# Fitting a minibinder to an ABM domain

How does a binder grip a surface where several residues have no side chain to offer? The target, an ABM domain-containing protein from Actinomycetota, presents helices dotted with glycine and alanine, strands bearing hydrophobic side chains, and scattered charges of both signs. A 68-residue minibinder has to match this mixed chemistry with two helices and the loop between them.

All structures and outcomes here are computed, and none is measured.

Target sequence: MSKITLIAKLTAAEGKNDELETVLQGVCDASVEEDGLEIYSAHRANDQDGVYYFFEMYQDGEALAIHGKGDGMKAAMGKFGGLLAGAPEITLMTPLAAKGLDI

Starting binder sequence: SEDEEADAEAFRLIQETLFAIYFLASQAIPPEGSPEFDRLYNALDREFDLLIRLLREQRRIRRRIAAR

Each mutant is built on the working design, the highest-ranked sequence so far, and compared with it. Substitutions are always in the binder, and target residues are identified as such.

## Phe48Ala

Phe48, in the binder's second helix, rests against target Ala65, Gly68 and Lys69. What happens when alanine replaces it?

Prediction: The mutant ranks far lower, and the starting design stays. No reliable bound arrangement emerges. A methyl group probably cannot cover the shallow alanine and glycine surface as a broad ring does.

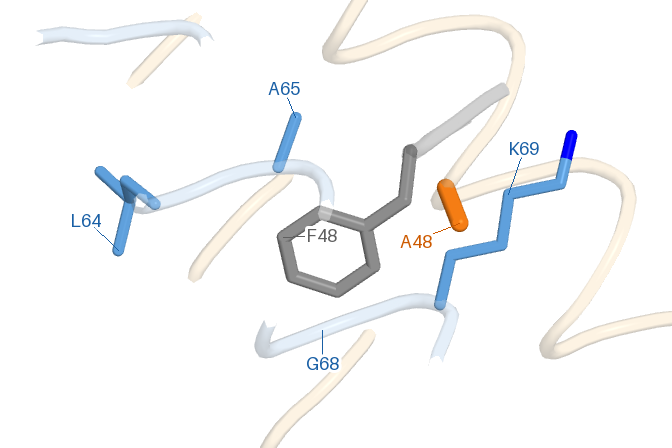
Phe48Ala beside target Leu64, Ala65, Gly68 and Lys69, with the old side chain gray, the new one orange and target residues blue. In every panel, a dashed line is a polar contact in that particular model; a bond that most other predictions lack is treated as absent in the text.

## Phe48Ser

Can a small polar serine stand in for the same ring over target Ala65, Gly68 and Lys69?

Prediction: Phe48Ser is inferior by the score and is set aside. The binder's placement is again uncertain, but both small replacements suggest that this position needs a larger packing surface.

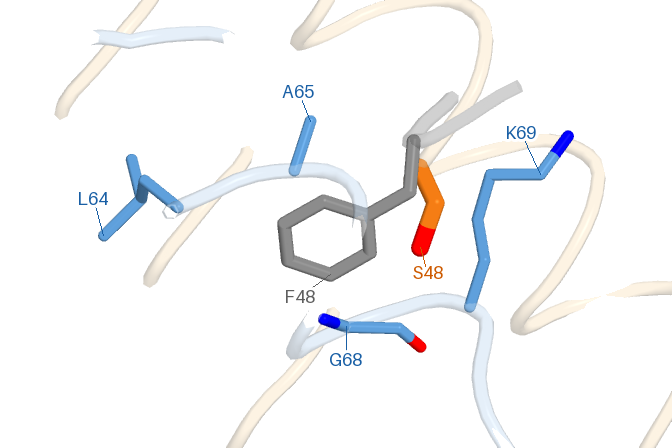
Phe48Ser with target Leu64, Ala65, Gly68 and Lys69.

## Phe37Tyr

Binder Phe37, also in the second helix, contacts target Lys74, Met77 and Gly78. What does adding a hydroxyl to its ring do?

Prediction: The modelled interface deteriorates sharply, so Phe37 remains. There is no dependable structure to inspect. The hydroxyl may crowd its neighbours or become buried without a hydrogen-bond partner.

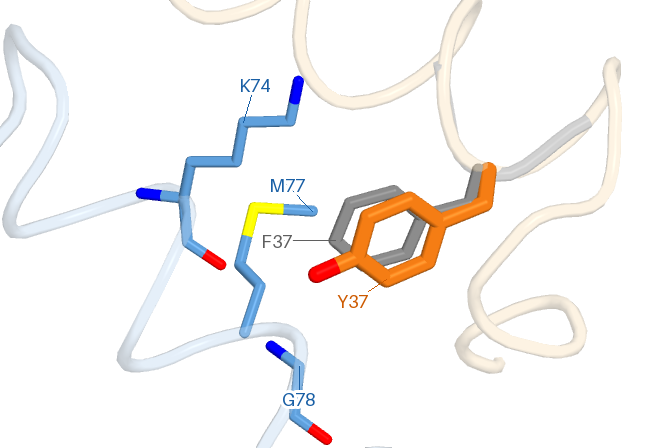
Phe37Tyr overlaid on the earlier design's pose, near target Lys74, Met77 and Gly78.

## Phe37Asn

How does a smaller, polar asparagine fare where Phe37 meets target Lys74, Met77 and Gly78?

Prediction: It is predicted to diminish binding greatly and is dropped. The complex cannot be modelled with confidence. Taken with tyrosine, this suggests that the site prefers a sizeable, wholly nonpolar side chain.

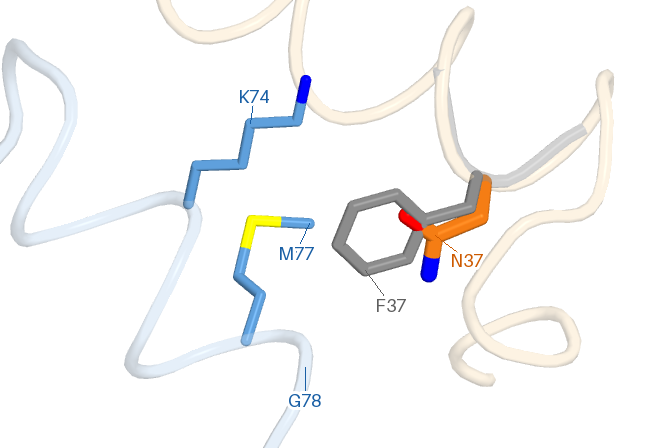
Phe37Asn overlaid on the earlier design's pose, near target Lys74, Met77 and Gly78.

## Phe48Tyr

What if Phe48, lying on target Ala65, Gly68 and Lys69, becomes tyrosine?

Prediction: This mutant ranks far higher and becomes the working design. Tyr48 keeps those contacts and adds target Leu64. Elsewhere, binder Ile29 reaches target Phe80 and binder Leu51 reaches target Gly61, while some contacts disappear, including a hydrogen bond from binder Tyr41 to the backbone of target Gly70. Tyrosine may preserve the ring's coverage while shifting how the binder sits; no hydrogen bond from its hydroxyl to the target is evident.

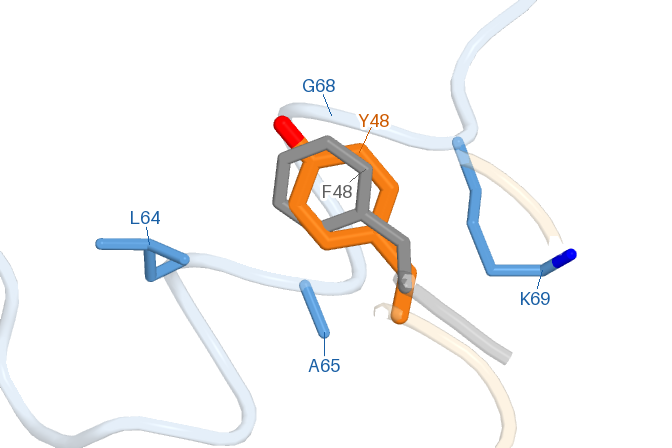
Phe48Tyr with target Leu64, Ala65, Gly68 and Lys69.

## Tyr22Arg

Tyr22, in the binder's first helix, leans on Ile90 in a target strand. How does a flexible, positively charged arginine compare?

Prediction: Arginine is predicted to boost binding substantially and is carried forward. It lies against target Ile90 and Leu92 and hydrogen-bonds to the Ile90 backbone, while binder Ile29 picks up target Pro88. Arginine plausibly suits a strand because its hydrocarbon stem can cover side chains while its tip donates a hydrogen bond to the main chain.

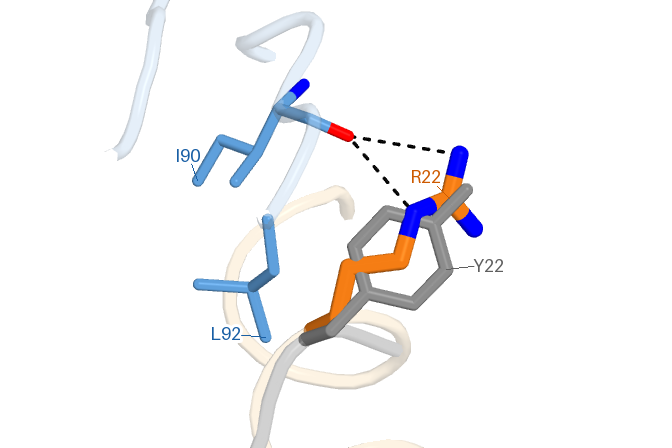
Tyr22Arg with target Ile90 and Leu92.

## Phe19Asp + Ala25Leu + Tyr41Glu

In the binder's first helix, Phe19 has no persistent target contact and Ala25 only grazes target Pro88 and Ile90. In its second, Tyr41 contacts target Lys74 and Met77. What follows from changing all three?

Prediction: The combination is superior by the score and joins the working design. Leu25 rests on target Ile90, Asp19 still lacks a steady partner, and Glu41 just brushes target Lys74. Binder Asp45 gains a salt bridge to that lysine, and binder Leu18 and Ile21 meet target Ile4 and Leu64, respectively. Binder Arg22 loses its backbone hydrogen bond, and binder Leu40 and Leu44 lose their packing against target Met77. Fuller packing along the first helix may outweigh the losses, but no single substitution can be credited.

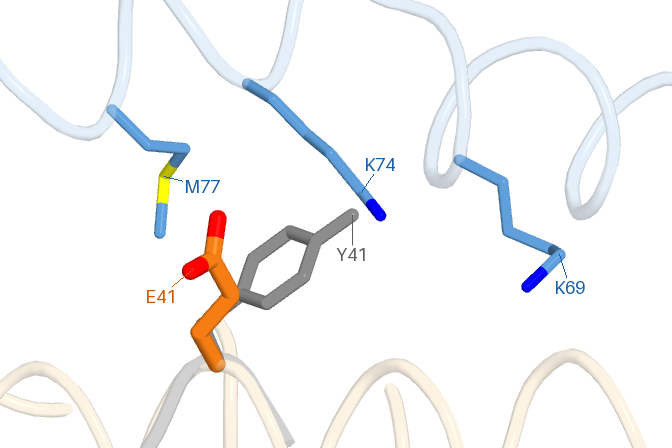
Tyr41Glu with target Lys69, Lys74 and Met77.

## Ile21Phe

Binder Ile21 now touches target Leu64 from the first helix. What is the effect of a larger, aromatic side chain?

Prediction: The mutant falls far lower in the ranking, and Ile21 stays. Phe21 reaches target Leu6 and Leu92 as well as Leu64, while binder Leu55 loses target Met1. These contacts do not readily explain so large a drop, though the ring might strain the fit.

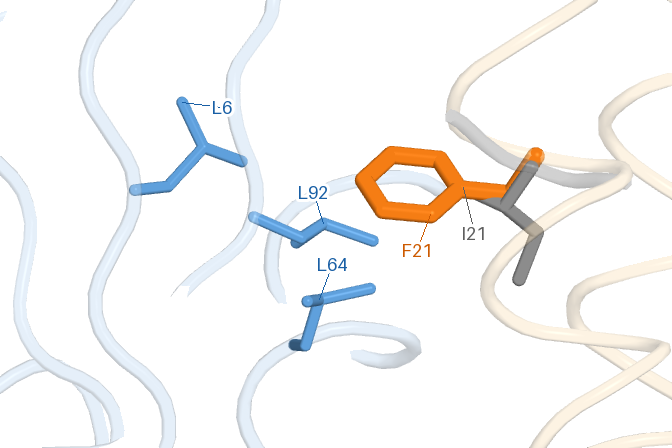
Ile21Phe with target Leu6, Leu64 and Leu92.

## Ile29Phe

From the binder's loop, Ile29 nestles against target Met77, Phe80, Gly81 and Pro88. What does phenylalanine do here?

Prediction: The ranking is essentially unchanged, so isoleucine is retained. Phe29 holds the same partners except target Gly81, and binder Leu44 regains target Met77. This patch appears to accept either hydrophobic shape.

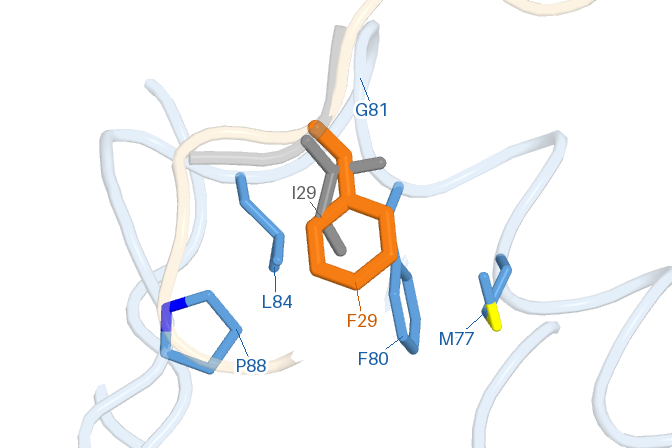
Ile29Phe with target Met77, Phe80, Gly81, Leu84 and Pro88.

## Ala28Ile

The neighbouring binder residue, Ala28, contacts target Ala87. Does a branched isoleucine make a difference?

Prediction: It is predicted to be harmless, without enough advantage to be adopted. Ile28 still meets only target Ala87, so the extra carbons seem to find little more to cover.

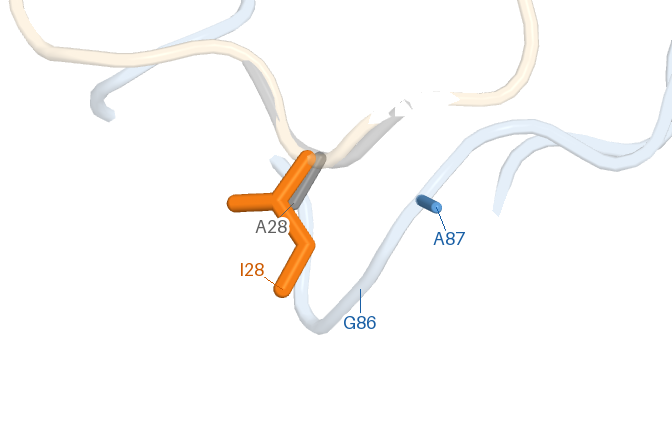
Ala28Ile with target Gly86 and Ala87.

## Glu41Arg

Binder Glu41 makes only glancing contact with target Lys74. What comes of reversing its charge?

Prediction: The two designs rank about level, and Glu41 remains. Arg41 hydrogen-bonds to the backbone of target Gly68 and lies along target Lys74 and Met77. Binder Leu40 and Leu44 return to that methionine, while binder Ile29 leaves target Pro88. The added contacts bring no clear gain, and the sign of the charge here appears to matter little.

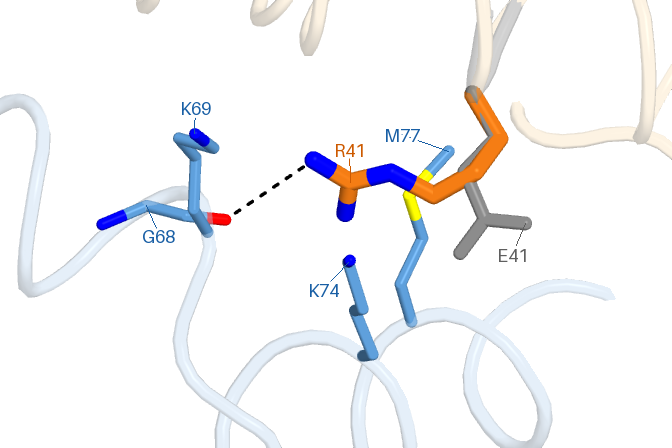
Glu41Arg with target Gly68, Lys69, Lys74 and Met77.

## Ser26Phe

Ser26, in the binder's first helix, skims target Ala87, Pro88 and Ile90. How does the design respond to phenylalanine there?

Prediction: The substitution is predicted to be very harmful and is discarded. The mutant has no trustworthy placement on the target. One possibility is that a rigid ring needs more room than this gap provides.

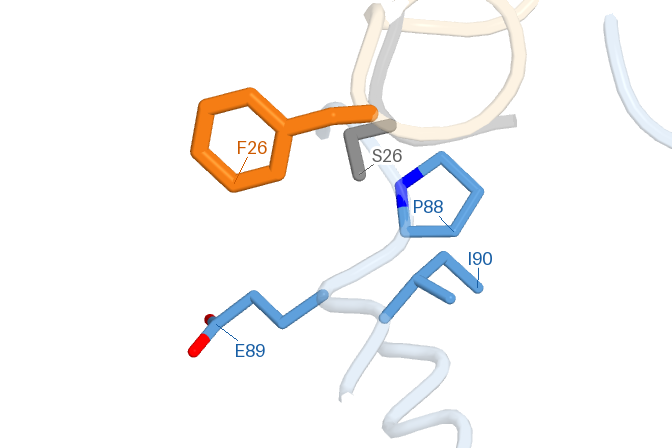
Ser26Phe overlaid on the earlier design's pose, near target Pro88, Glu89 and Ile90.

## Leu25Trp

Binder Leu25 sits against target Ile90. What changes with the much larger tryptophan?

Prediction: By the score, the mutant is neither clearly superior nor inferior, and leucine stays. Trp25 spans target Met73, Met77, Phe80 and Ile90. Binder Leu40 and Leu44 gain contact with target Met77 as binder Ile29 loses it. There seems to be room for bulk here, but the ring may redistribute packing more than improve it.

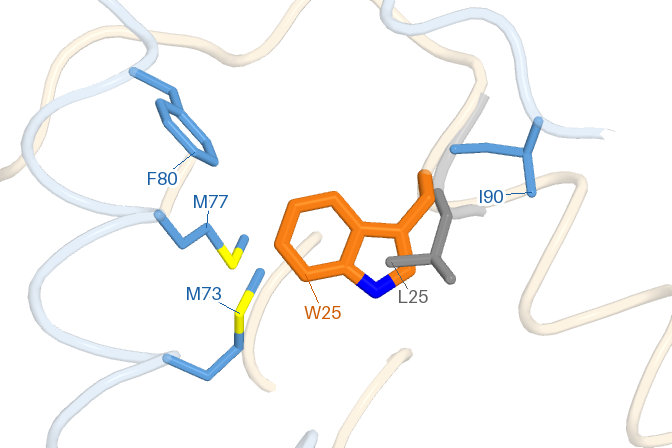
Leu25Trp with target Met73, Met77, Phe80 and Ile90.

## Leu55Val

Further along the binder's second helix, Leu55 contacts target Met1, Gly61 and Glu62. What does shortening it to valine do?

Prediction: The modelled interface improves, and Val55 enters the working design. It keeps target Gly61 and Glu62 but gives up Met1. Binder Leu51 gains target Ala65, and binder Arg59 forms a salt bridge with target Asp60. A compact side chain may let this stretch of helix settle closer.

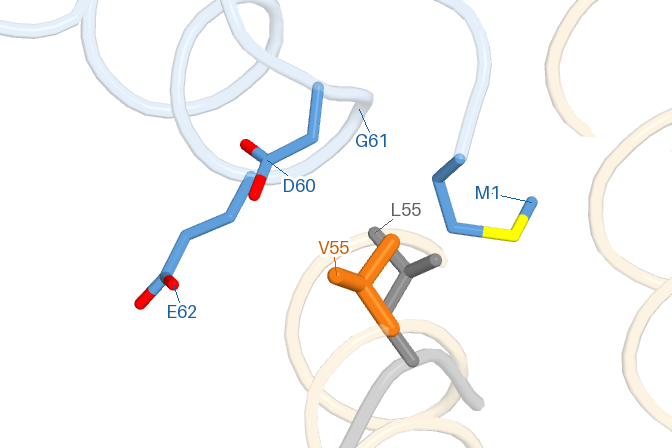
Leu55Val with target Met1, Asp60, Gly61 and Glu62.

## Ile21Arg + Ala28Trp + Leu44Thr

Binder Ile21 rests on target Leu64, while binder Ala28 and Leu44 now only brush target Ala87 and Met77, respectively. How do arginine, tryptophan and threonine fare together?

Prediction: The mutant is markedly inferior by the score and is not kept. Its bound geometry is unresolved. Placing a charge against target Leu64 is a plausible cause, given the sensitivity of binder position 21 to phenylalanine, but either accompanying substitution could contribute.

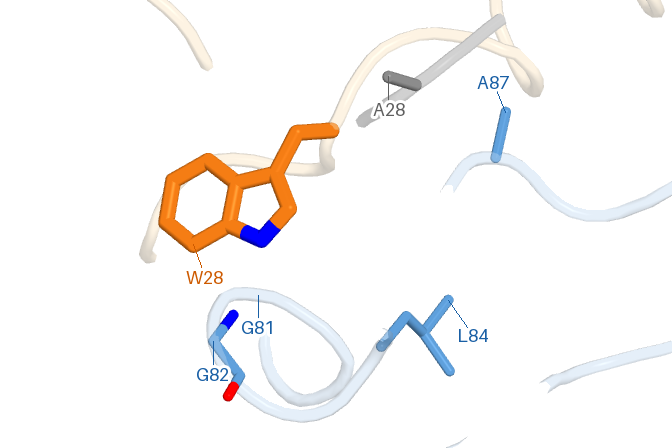
Ala28Trp with target Gly81, Gly82, Leu84 and Ala87.

## Ser26Leu + Val55Lys + Arg56Asn

Binder Ser26 grazes target Ala87, Pro88 and Ile90. Binder Val55 contacts target Gly61 and Glu62, and binder Arg56 forms a salt bridge with that glutamate. What results from replacing all three?

Prediction: The combination ranks lower, leaving the working design as it is. Leu26 meets target Glu89 and Ile90, Lys55 pairs with target Asp60 and touches Glu62, and binder Arg22 recovers its backbone hydrogen bond. However, Asn56 scarcely reaches target Glu62, and binder Ile52 loses contact with it. A looser hold on this glutamate may outweigh the gains, although the individual effects cannot be separated.

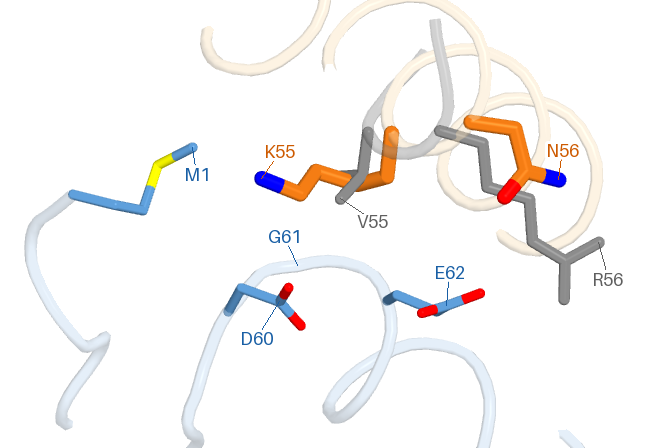
Val55Lys + Arg56Asn with target Met1, Asp60, Gly61 and Glu62.

## What does this target want from a binder?

The best design overall is the Leu55Val mutant, which ranks far higher than the start and has a confidently modelled interface. It carries Phe19Asp + Tyr22Arg + Ala25Leu + Tyr41Glu + Phe48Tyr + Leu55Val.

Final binder sequence: SEDEEADAEAFRLIQETLDAIRFLLSQAIPPEGSPEFDRLENALDREYDLLIRLVREQRRIRRRIAAR

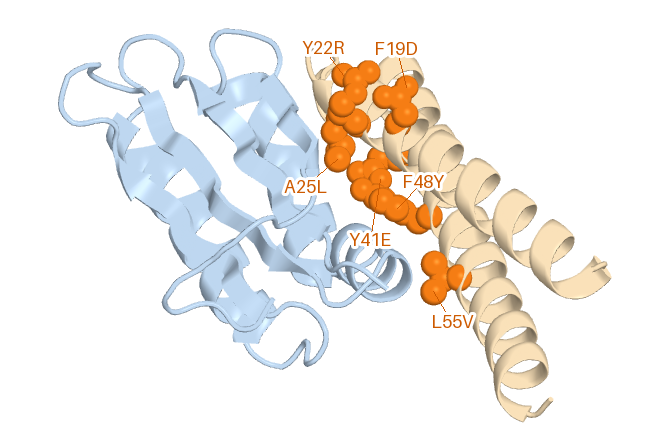
The final complex, with the target pale blue, the binder pale orange and side chains that differ from the start as orange spheres.

The predictions favor aromatic rings over the target's helical glycines: tyrosine at binder position 48, across target Ala65, Gly68 and Lys69, and phenylalanine at 37, against target Met77 and Gly78. The same added hydroxyl is predicted to be helpful at 48 and harmful at 37, so each ring needs its own choice.

Along the binder's first helix and loop, they favor arginine at 22 over target Ile90 and Leu92, isoleucine at 21 against target Leu64, and hydrophobic residues at 25 and 29, where larger rings are tolerated. Late in the second helix, the preferred arrangement is a compact valine at 55, with binder Arg56 and Arg59 facing the acidic patch of target Asp60 and Glu62. Binder Asp45 and Asp49 complement target Lys74 and Lys69 in the model, though neither is varied.

The predictions argue against small side chains at binder position 48, polar groups at 37, and phenylalanine at 21 or 26. Less certainly, since the evidence comes from combinations, they discourage a charge at 21 and the removal of Arg56. Bulk added merely to touch more of the target brings no dependable predicted gain.